Antibody mutations against a bacterial fibronectin type-III domain protein

The starting design is an antibody Fv set against a bacterial fibronectin type-III domain-containing protein.

Target: MHRIPMLLAAVALLALTANGCSDSASTSSAPDEDLTPPTAPVNLSISVKDDQVTVAWRENSELDLAGYRVYRTVNEQDMALADTSDHARFVDTIEQSGLFNLAYRISALDESGNESALSIAVEVTVDTGEPIIASGLDD

Starting design: VH: EVQLQQSGAELVRPGASVKLSCKASGYNVTGLNIHWVKQTPVHGLEWIGAINLEIGARVYNQKFKGKATLTADISSTTAYMELRSLTSEDSAVYFCISDYDDSPIDYWGQGTTLTVSS VL: DIVMTQSPSSLAVSAGEKVTLSCKSSQSLHDPLDDKNELAWYQQKPGLSPTLLIYWASTRHSGVPDRFTGSGSGTDFTLTITSVQAEDLAVYYCKQTYDYWTFGGGTKLEIK

Folding the sequences together gives this model.
């Protein structure tokens, strides 16, 4: 069984957009505006179709909610920020072939840049098949 | 008619592992979840975790992470819970419970009594 | 974690009496998006598995007698049995379903 280096680093580009609000919160020096972070996302569920993993959770109801951060652990690698989402849903496309043990945790982010605690993890093992041998070119 | 049939009572020694089963008869596996709950006189009912039988997705109560491992065999529509490194504190009645995504209705198996004794 | 607190821990009543069982959560179980309270009630008779009585705080499950009524919202919930019968001897549990599952400690109901 080959472990593919999990270079889902292409998702790391979105981490910059998720952190944009922190600068304005720190420069405001207005602690009374909103010091209460959102509640942690709850009730994560997961579904798998083909090479896509969909994670969904109970939507936060805070009026100042700005979105969510999606953290992922792939096999034995450290948990990393995979993406952000404006909705209580995230679709993860696994482009590499192989057997992947995935774990997801979600945090909520408000407009003042406060971040909730992480959700408990939801886990799934996805088999995307054996390594592709020039599929689509030699077929 | 749908039914949850749990495996029989277990008497095991401390330090061993045990694998409990829960067979779901008459169920459509699409969106089917099997939850596990521990019942003791001291702690009442404690949710251990759940597994989706269709795709094997699982979630654990953090208290039981490392103690319990949930697996499923979709071809036999059977969920399993393995409990490792057993101690007397693991002695309990264990229930499996079925529900579907987006449904508030659940059904309970008959329970499996586990006794961990030297 | 959401903590569920039930009271009383036990009580004994005569057949035909009305009983009220309390369940309180450490945080709101109300989902404003669908206006549901994620609270369920279960009955566990001696030696048997729990069975669902009430879901969404006040919706009676199929086959449950009319004398069982769930009410409340947010953090405070009540199960009322308006005319207790001998077969109602059981432990009654509440369960939150807002963040997976947490059960209350149960209320043991005895019939004199």
């Amino acid at each position: 069984m080959h472990r593919i280096p999990m270079l889902l680093a292409a998702v790391a580009l979105l981490a910059l957009t998720a952190n944009g609000c922190s600068d304005s919160a720190s420069t405001s020096s207005a602690p009374d505006e909103d010091l209460t972070p959102p509640t942690a996302p709850v009730n994560l569920s997961i579904s798998v179709k083909d090479d896509q993993v969909t994670v969904a959770w109970r939507e936060n109801s805070e009026l100042d909610l700005a979105g969510y951060r999606v953290y992922r652990t792939v096999n034995e690698q450290d948990m990393a920020l995979a993406d952000t989402s404006d909705h209580a849903r995230f679709v993860d496309t696994i482009e590499q072939s192989g057997l992947f043990n995935l774990a997801y945790r979600i945090s909520a982010l408000d407009e003042s840049g406060n971040e909730s605690a992480l959700s408990i993890a939801v886990e799934v093992t996805v088999d995307t098949g054996e390594p592709i041998i020039a599929s689509g070119l030699d077929d | 008619e749908v039914q949850l049939q749990q495996s029989g009572a277990e008497l095991v020694r401390p330090g061993a592992s045990v694998k409990l089963s829960c067979k779901a008869s008459g169920y459509n596996v699409t969106g089917l979840n099997i939850h596990w709950v521990k019942q003791t006189p001291v702690h009442g009912l404690e949710w251990i975790g759940a597994i989706n039988l269709e795709i094997g997705a699982r979630v654990y109560n953090q208290k039981f992470k490392g103690k319990a491992t949930l697996t499923a065999d979709i071809s036999s529509t059977t969920a399993y819970m393995e409990l490792r490194s057993l101690t007397s504190e693991d002695s309990a009645v264990y229930f499996c419970i079925s529900d579907y995504d987006d449904s508030p209705i659940d059904y309970w198996g008959q329970g499996t009594t586990l006794t961990v004794s030297s | 974690d959401i903590v569920m607190t039930q009271s009383p821990s036990s009580l004994a009543v005569s057949a035909g009496e009305k009983v009220t069982l309390s369940c309180k959560s450490s945080q709101s179980l109300h989902d404003p998006l669908d206006d549901k309270n994620e609270l369920a009630w279960y009955q566990q008779k001696p030696g048997l598995s729990p069975t669902l009585l009430i879901y969404w705080a006040s919706t009676r499950h199929s086959g449950v007698p009319d004398r069982f009524t769930g009410s409340g919202s947010g953090t405070d919930f009540t199960l009322t049995i308006t005319s207790v019968q001998a077969e109602d001897l059981a432990v009654y549990y509440c369960k939150q379903t807002y963040d997976y599952w947490t059960f209350g400690g149960g209320t043991k109901l005895e019939i004199k």

Numbering is sequential along each chain. The heavy-chain CDR-H2 loop lies against two target strands, Ile46 to Val48 and Glu123 to Thr125. The light-chain CDR-L3 meets target loops at Val42 to Leu44, Arg58 and Ile120. Salt bridges join heavy-chain Arg58 and Lys65 to target Glu123, and light-chain Asp31 to target Arg58. All structures and binding effects here are computed and would need testing by experiment. The starting design is the first lead.

1. Q: What does heavy-chain Ile55Leu/light-chain Tyr100Asn do? A: Computed binding goes down. Tyr100 packs against target Asn43 and Ile120 and hydrogen-bonds to Asn43 and Leu44, whereas the smaller asparagine only grazes Ile120. Leu55 keeps Ser47 but loses Ile46 and Val48 on the target strand. The pose shifts, and either loss could be responsible.

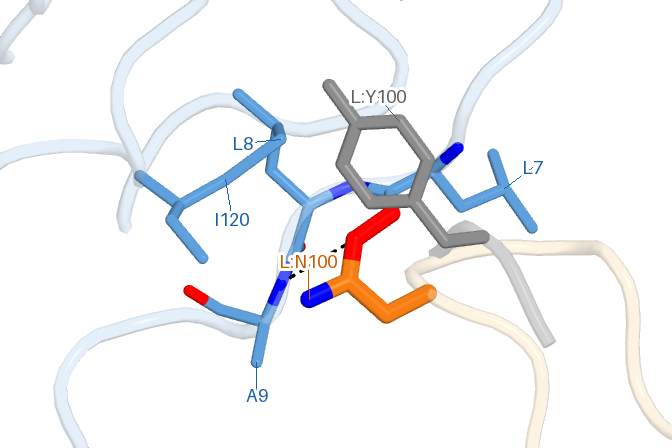
Light-chain Tyr100Asn with target Leu7, Leu8, Ala9 and Ile120, showing the old side chain in gray (overlaid on the new pose), the new in orange and the target in blue. In every panel, a dashed line is a polar contact in that particular model; only those that persist from model to model count as bonds in the text.

2. Q: How does heavy-chain Arg58Asn/light-chain Tyr98Glu fare? A: It ranks far lower, with no reliable pose. In the current lead, heavy-chain Arg58 bonds to target Glu123 and Thr125, while Tyr98 rests against target Val42 and Arg58. Giving up both a positive charge and an aromatic ring plausibly weakens both sides of the interface.

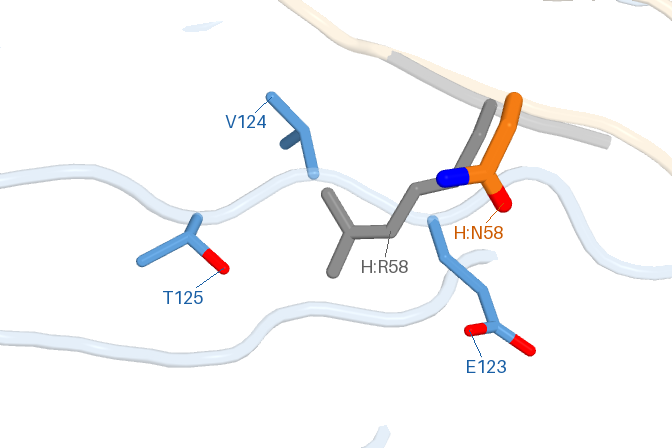
Heavy-chain Arg58Asn with target Glu123, Val124 and Thr125.

3. Q: What follows from light-chain Leu33Tyr/Asp99Leu? A: The modelled interaction gets much weaker, and placement becomes uncertain. Leu33, in CDR-L1, only brushes target Glu59, and Asp99 lies against target Val42. The bulkier replacements may not fit, though no dependable contacts show this.

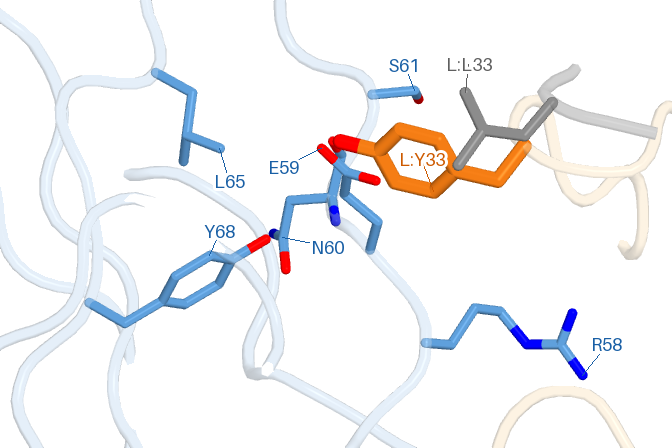
Light-chain Leu33Tyr, overlaid on the earlier pose, with target Arg58, Glu59, Asn60 and Ser61.

4. Q: What about heavy-chain Arg58His/light-chain Tyr100Asp? A: The pair is computed to be unfavorable. In a shifted pose, His58 retains the backbone hydrogen bond and packing with target Glu123, but loses the salt bridge and the Thr125 bond. Asp100 gives up tyrosine's hold on target Asn43 and Leu44 and hardly reaches Ile120.

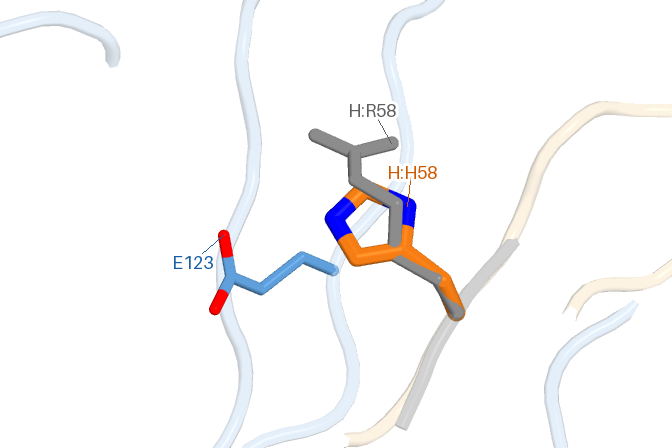
Heavy-chain Arg58His with target Glu123, the old binder overlaid on the new pose.

5. Q: Where does heavy-chain Val59Ile/light-chain Tyr100Arg rank? A: It ranks lower. The pose moves, and the larger Ile59 adds target Val122 to its Ile120 contact. Arg100 still packs against Ile120 but loses the bonds to target Asn43 and Leu44, suggesting that reach alone cannot replace tyrosine.

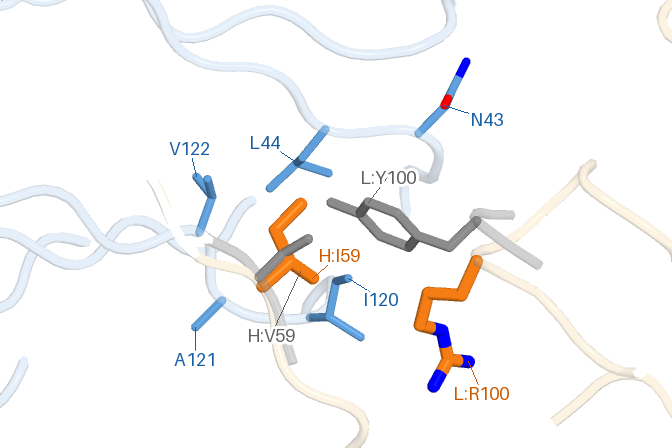
Heavy-chain Val59Ile/light-chain Tyr100Arg with target Asn43, Leu44, Ile120 and Val122.

6. Q: What does light-chain Leu33Ala/Asp99Asn do? A: Computed binding goes up, and this becomes the current lead. As the pose adjusts, Ala33 drops the faint contact with target Glu59. Asn99 stays against target Val42 and adds a hydrogen bond to the Asn43 backbone. An amide can donate such a bond where a carboxylate cannot, which may help, though neither mutation is tested alone.

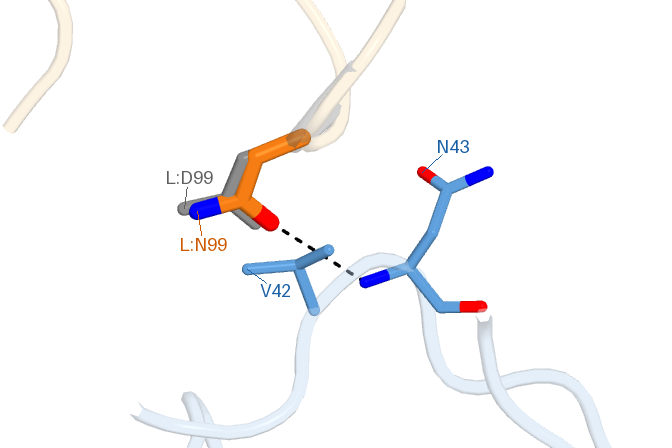
Light-chain Asp99Asn with target Val42 and Asn43.

7. Q: How does light-chain Pro32Asn/Tyr100Leu fare? A: Computed binding goes down sharply. Position 32 loses its slight touch on target Ser61, and Leu100, lacking tyrosine's ring and hydroxyl, finds no stable contact. The binder shifts, also breaking bonds from light-chain Thr97 to target Arg58 and from light-chain Asn99 to target Asn43.

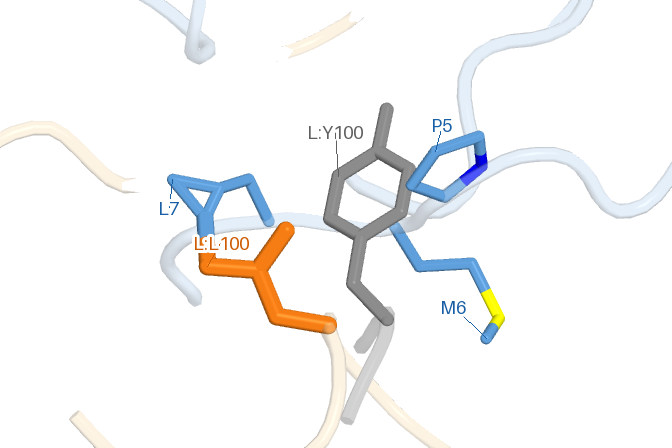
Light-chain Tyr100Leu with target Pro5, Met6 and Leu7, the old binder overlaid on the new pose.

8. Q: What follows from light-chain Thr97Ser/Asn99Ala? A: The modelled interaction gets stronger, making this the current lead. Ser97 loses the backbone bond to target Arg58, and Ala99 keeps target Val42 but loses the Asn43 bond. Light-chain Tyr98 also leaves Val42, and light-chain Glu38 loses a salt bridge to target Arg58. In exchange, light-chain Tyr98 and Tyr100 gain hydrogen bonds to Asn43, and Tyr100 reaches Val42. Smaller neighbors may let the tyrosines settle better.

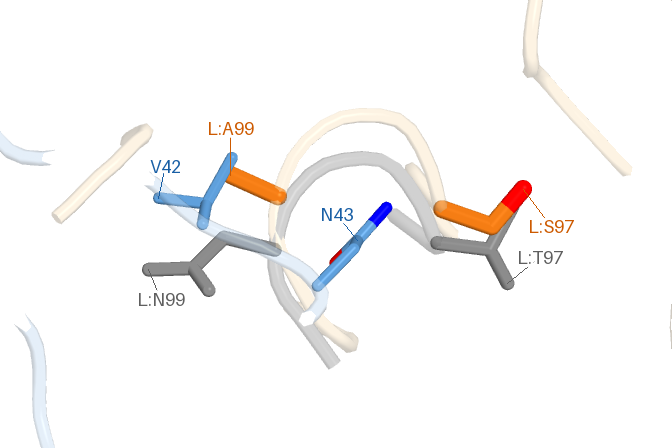
Light-chain Thr97Ser/Asn99Ala with target Val42 and Asn43.

9. Q: What about heavy-chain Gly56Val/light-chain Ala99Thr? A: It ranks much lower and yields no trustworthy pose. Gly56 skims target Glu123 and Val124, while Ala99 sits against target Val42. Branched side chains might crowd these spots, or valine might strain a loop shape that glycine permits.

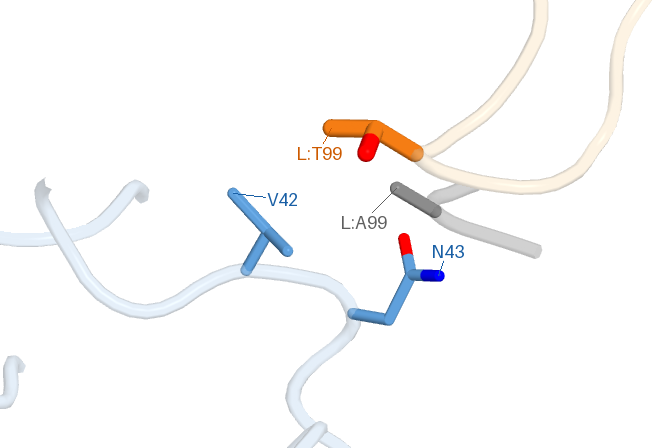
Light-chain Ala99Thr with target Val42 and Asn43.

10. Q: Where does light-chain Ser97Lys/Tyr98Phe rank? A: It ranks about level, so the current lead stays. Despite a shift in pose, Lys97, like serine, only brushes target Asn43 and Arg58. Phe98 preserves the backbone bonds to both and the packing on Arg58, so the hydroxyl here appears dispensable.

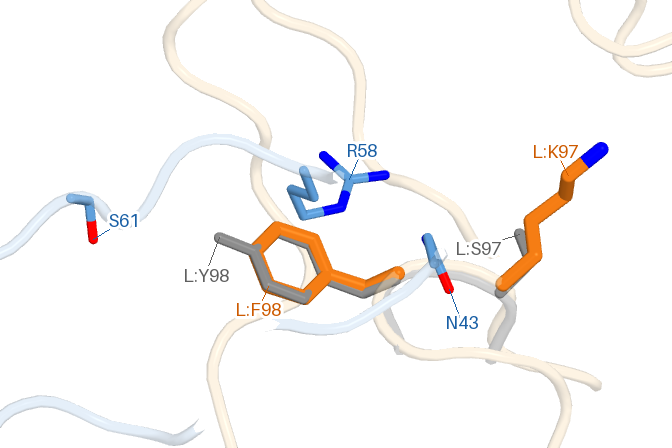
Light-chain Ser97Lys/Tyr98Phe with target Asn43, Arg58 and Ser61.

11. Q: What does heavy-chain Asn52Gln/Asp99Gln do? A: The pair is computed to be favorable and becomes the current lead. Asn52 has no stable contact, but the longer glutamine hydrogen-bonds to the backbone of target Ile46, a plausible source of the gain. Position 99, in CDR-H3, makes no lasting contact either way, though losing its charge could matter. The shifted pose restores the salt bridge from light-chain Glu38 to target Arg58, while heavy-chain Ile55 leaves target Ser47.

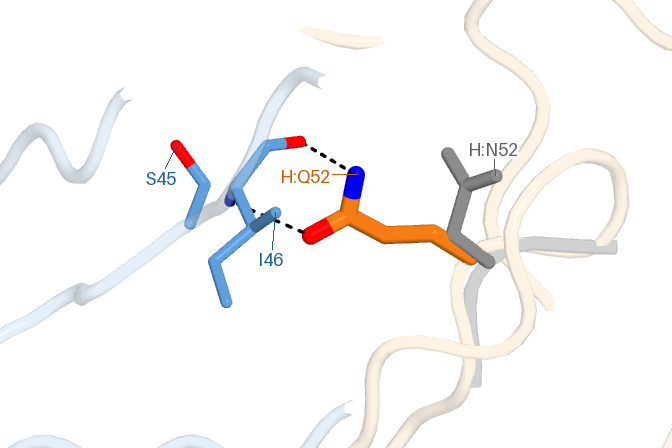
Heavy-chain Asn52Gln with target Ser45 and Ile46.

12. Q: How does heavy-chain Ile55Arg/light-chain Pro32Tyr fare? A: The modelled interaction gets far weaker. The pose moves, and Arg55 trades target Ile46 for Val48, hydrophobic surface that probably suits a charge poorly. Neither residue at position 32 holds a target contact, but removing proline might loosen CDR-L1.

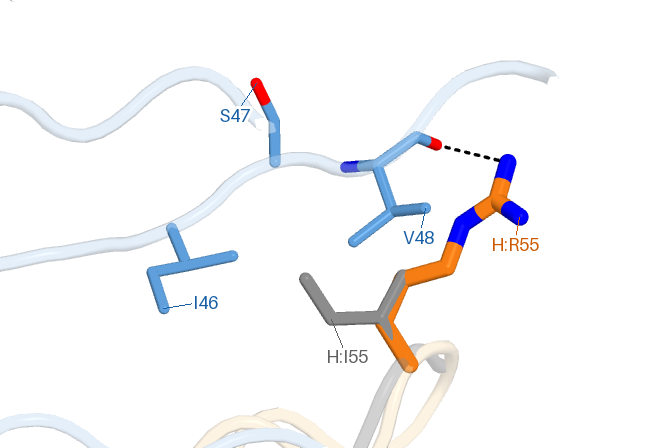
Heavy-chain Ile55Arg with target Ile46, Ser47 and Val48.

13. Q: What follows from heavy-chain Arg58Lys/light-chain Tyr100Leu? A: Computed binding goes down steeply. Lys58 keeps the backbone bond to target Glu123 but not the packing. Leu100 loses target Val42, Asn43 and Leu44 and scarcely meets Ile120. The shifted pose adds a few contacts elsewhere, but breaks the bonds from heavy-chain Gln52 to target Ile46 and from light-chain Tyr98 to target Asn43.

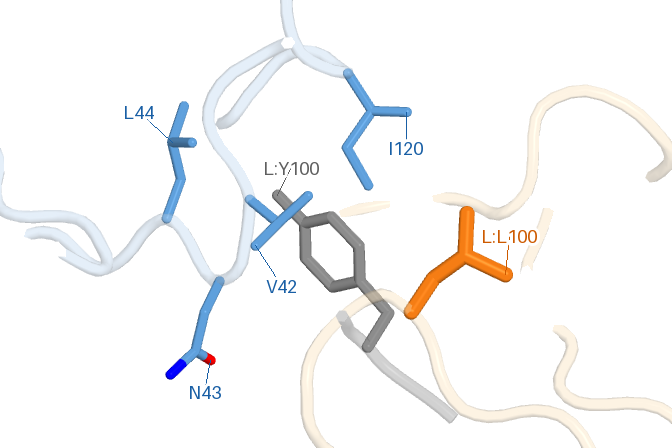
Light-chain Tyr100Leu with target Val42, Asn43, Leu44 and Ile120.

14. Q: What about heavy-chain Ile34Met/Ile55Leu? A: Computed binding is essentially unchanged, and the current lead stays. Position 34, in CDR-H1, has no steady target contact before or after. Leu55 extends packing from target Ile46 to Ser47 and Val48 without evident benefit. This tolerance hints that light-chain Tyr100Asn was the costlier mutation in design 1, although the backgrounds differ.

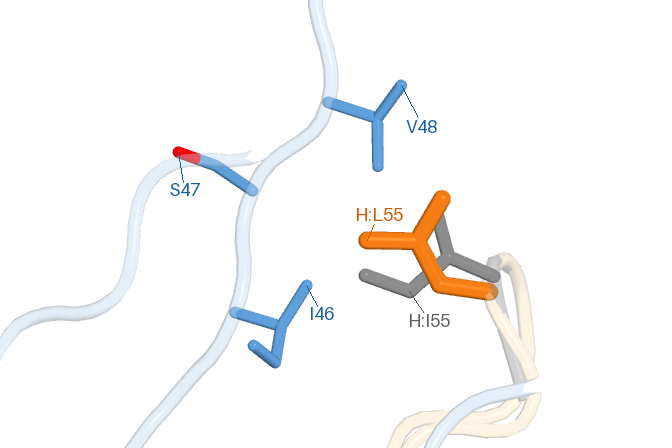
Heavy-chain Ile55Leu with target Ile46, Ser47 and Val48.

Design 11 is the best overall and ranks far higher than the start, with a confidently predicted interface. It carries heavy-chain Asn52Gln/Asp99Gln and light-chain Leu33Ala/Thr97Ser/Asp99Ala.

Final design: VH: EVQLQQSGAELVRPGASVKLSCKASGYNVTGLNIHWVKQTPVHGLEWIGAIQLEIGARVYNQKFKGKATLTADISSTTAYMELRSLTSEDSAVYFCISQYDDSPIDYWGQGTTLTVSS VL: DIVMTQSPSSLAVSAGEKVTLSCKSSQSLHDPADDKNELAWYQQKPGLSPTLLIYWASTRHSGVPDRFTGSGSGTDFTLTITSVQAEDLAVYYCKQSYAYWTFGGGTKLEIK

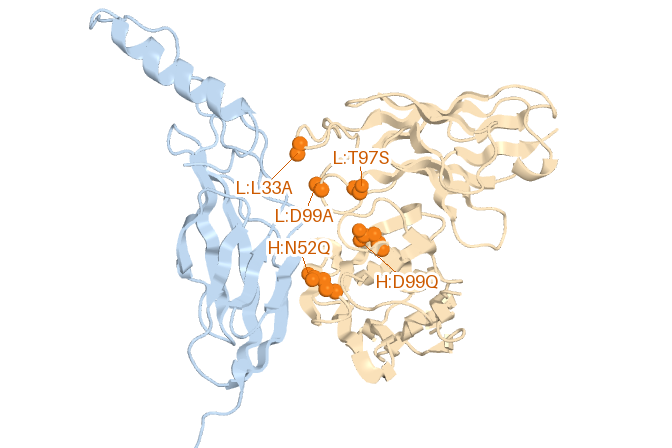
The whole final complex, with the target pale blue, the binder pale orange and side chains that differ from the start as orange spheres.

Along the target's strands, the predictions favor a hydrophobic CDR-H2 face: heavy-chain Ile55 or Leu55 on Ile46, Ala57 on Ile46 and Val124, and Val59 on Val122. Heavy-chain Gln52 reaches the Ile46 backbone, while heavy-chain Arg58 pairs backbones with Glu123 and heavy-chain Lys65 balances that residue's charge.

At the target's loops, they favor light-chain Tyr100 against Val42, Asn43, Leu44 and Ile120. They also favor an aromatic ring at light-chain 98 and acidic light-chain Asp31 and Glu38 around target Arg58, with small residues at light-chain 33 and 99.

Every design replacing light-chain Tyr100, light-chain Pro32, heavy-chain Arg58 or heavy-chain Gly56 ranks lower. So do those with arginine at heavy-chain 55, tyrosine at light-chain 33, glutamate at light-chain 98, or leucine or threonine at light-chain 99. The predictions favor avoiding these changes, though each is tested only alongside another mutation.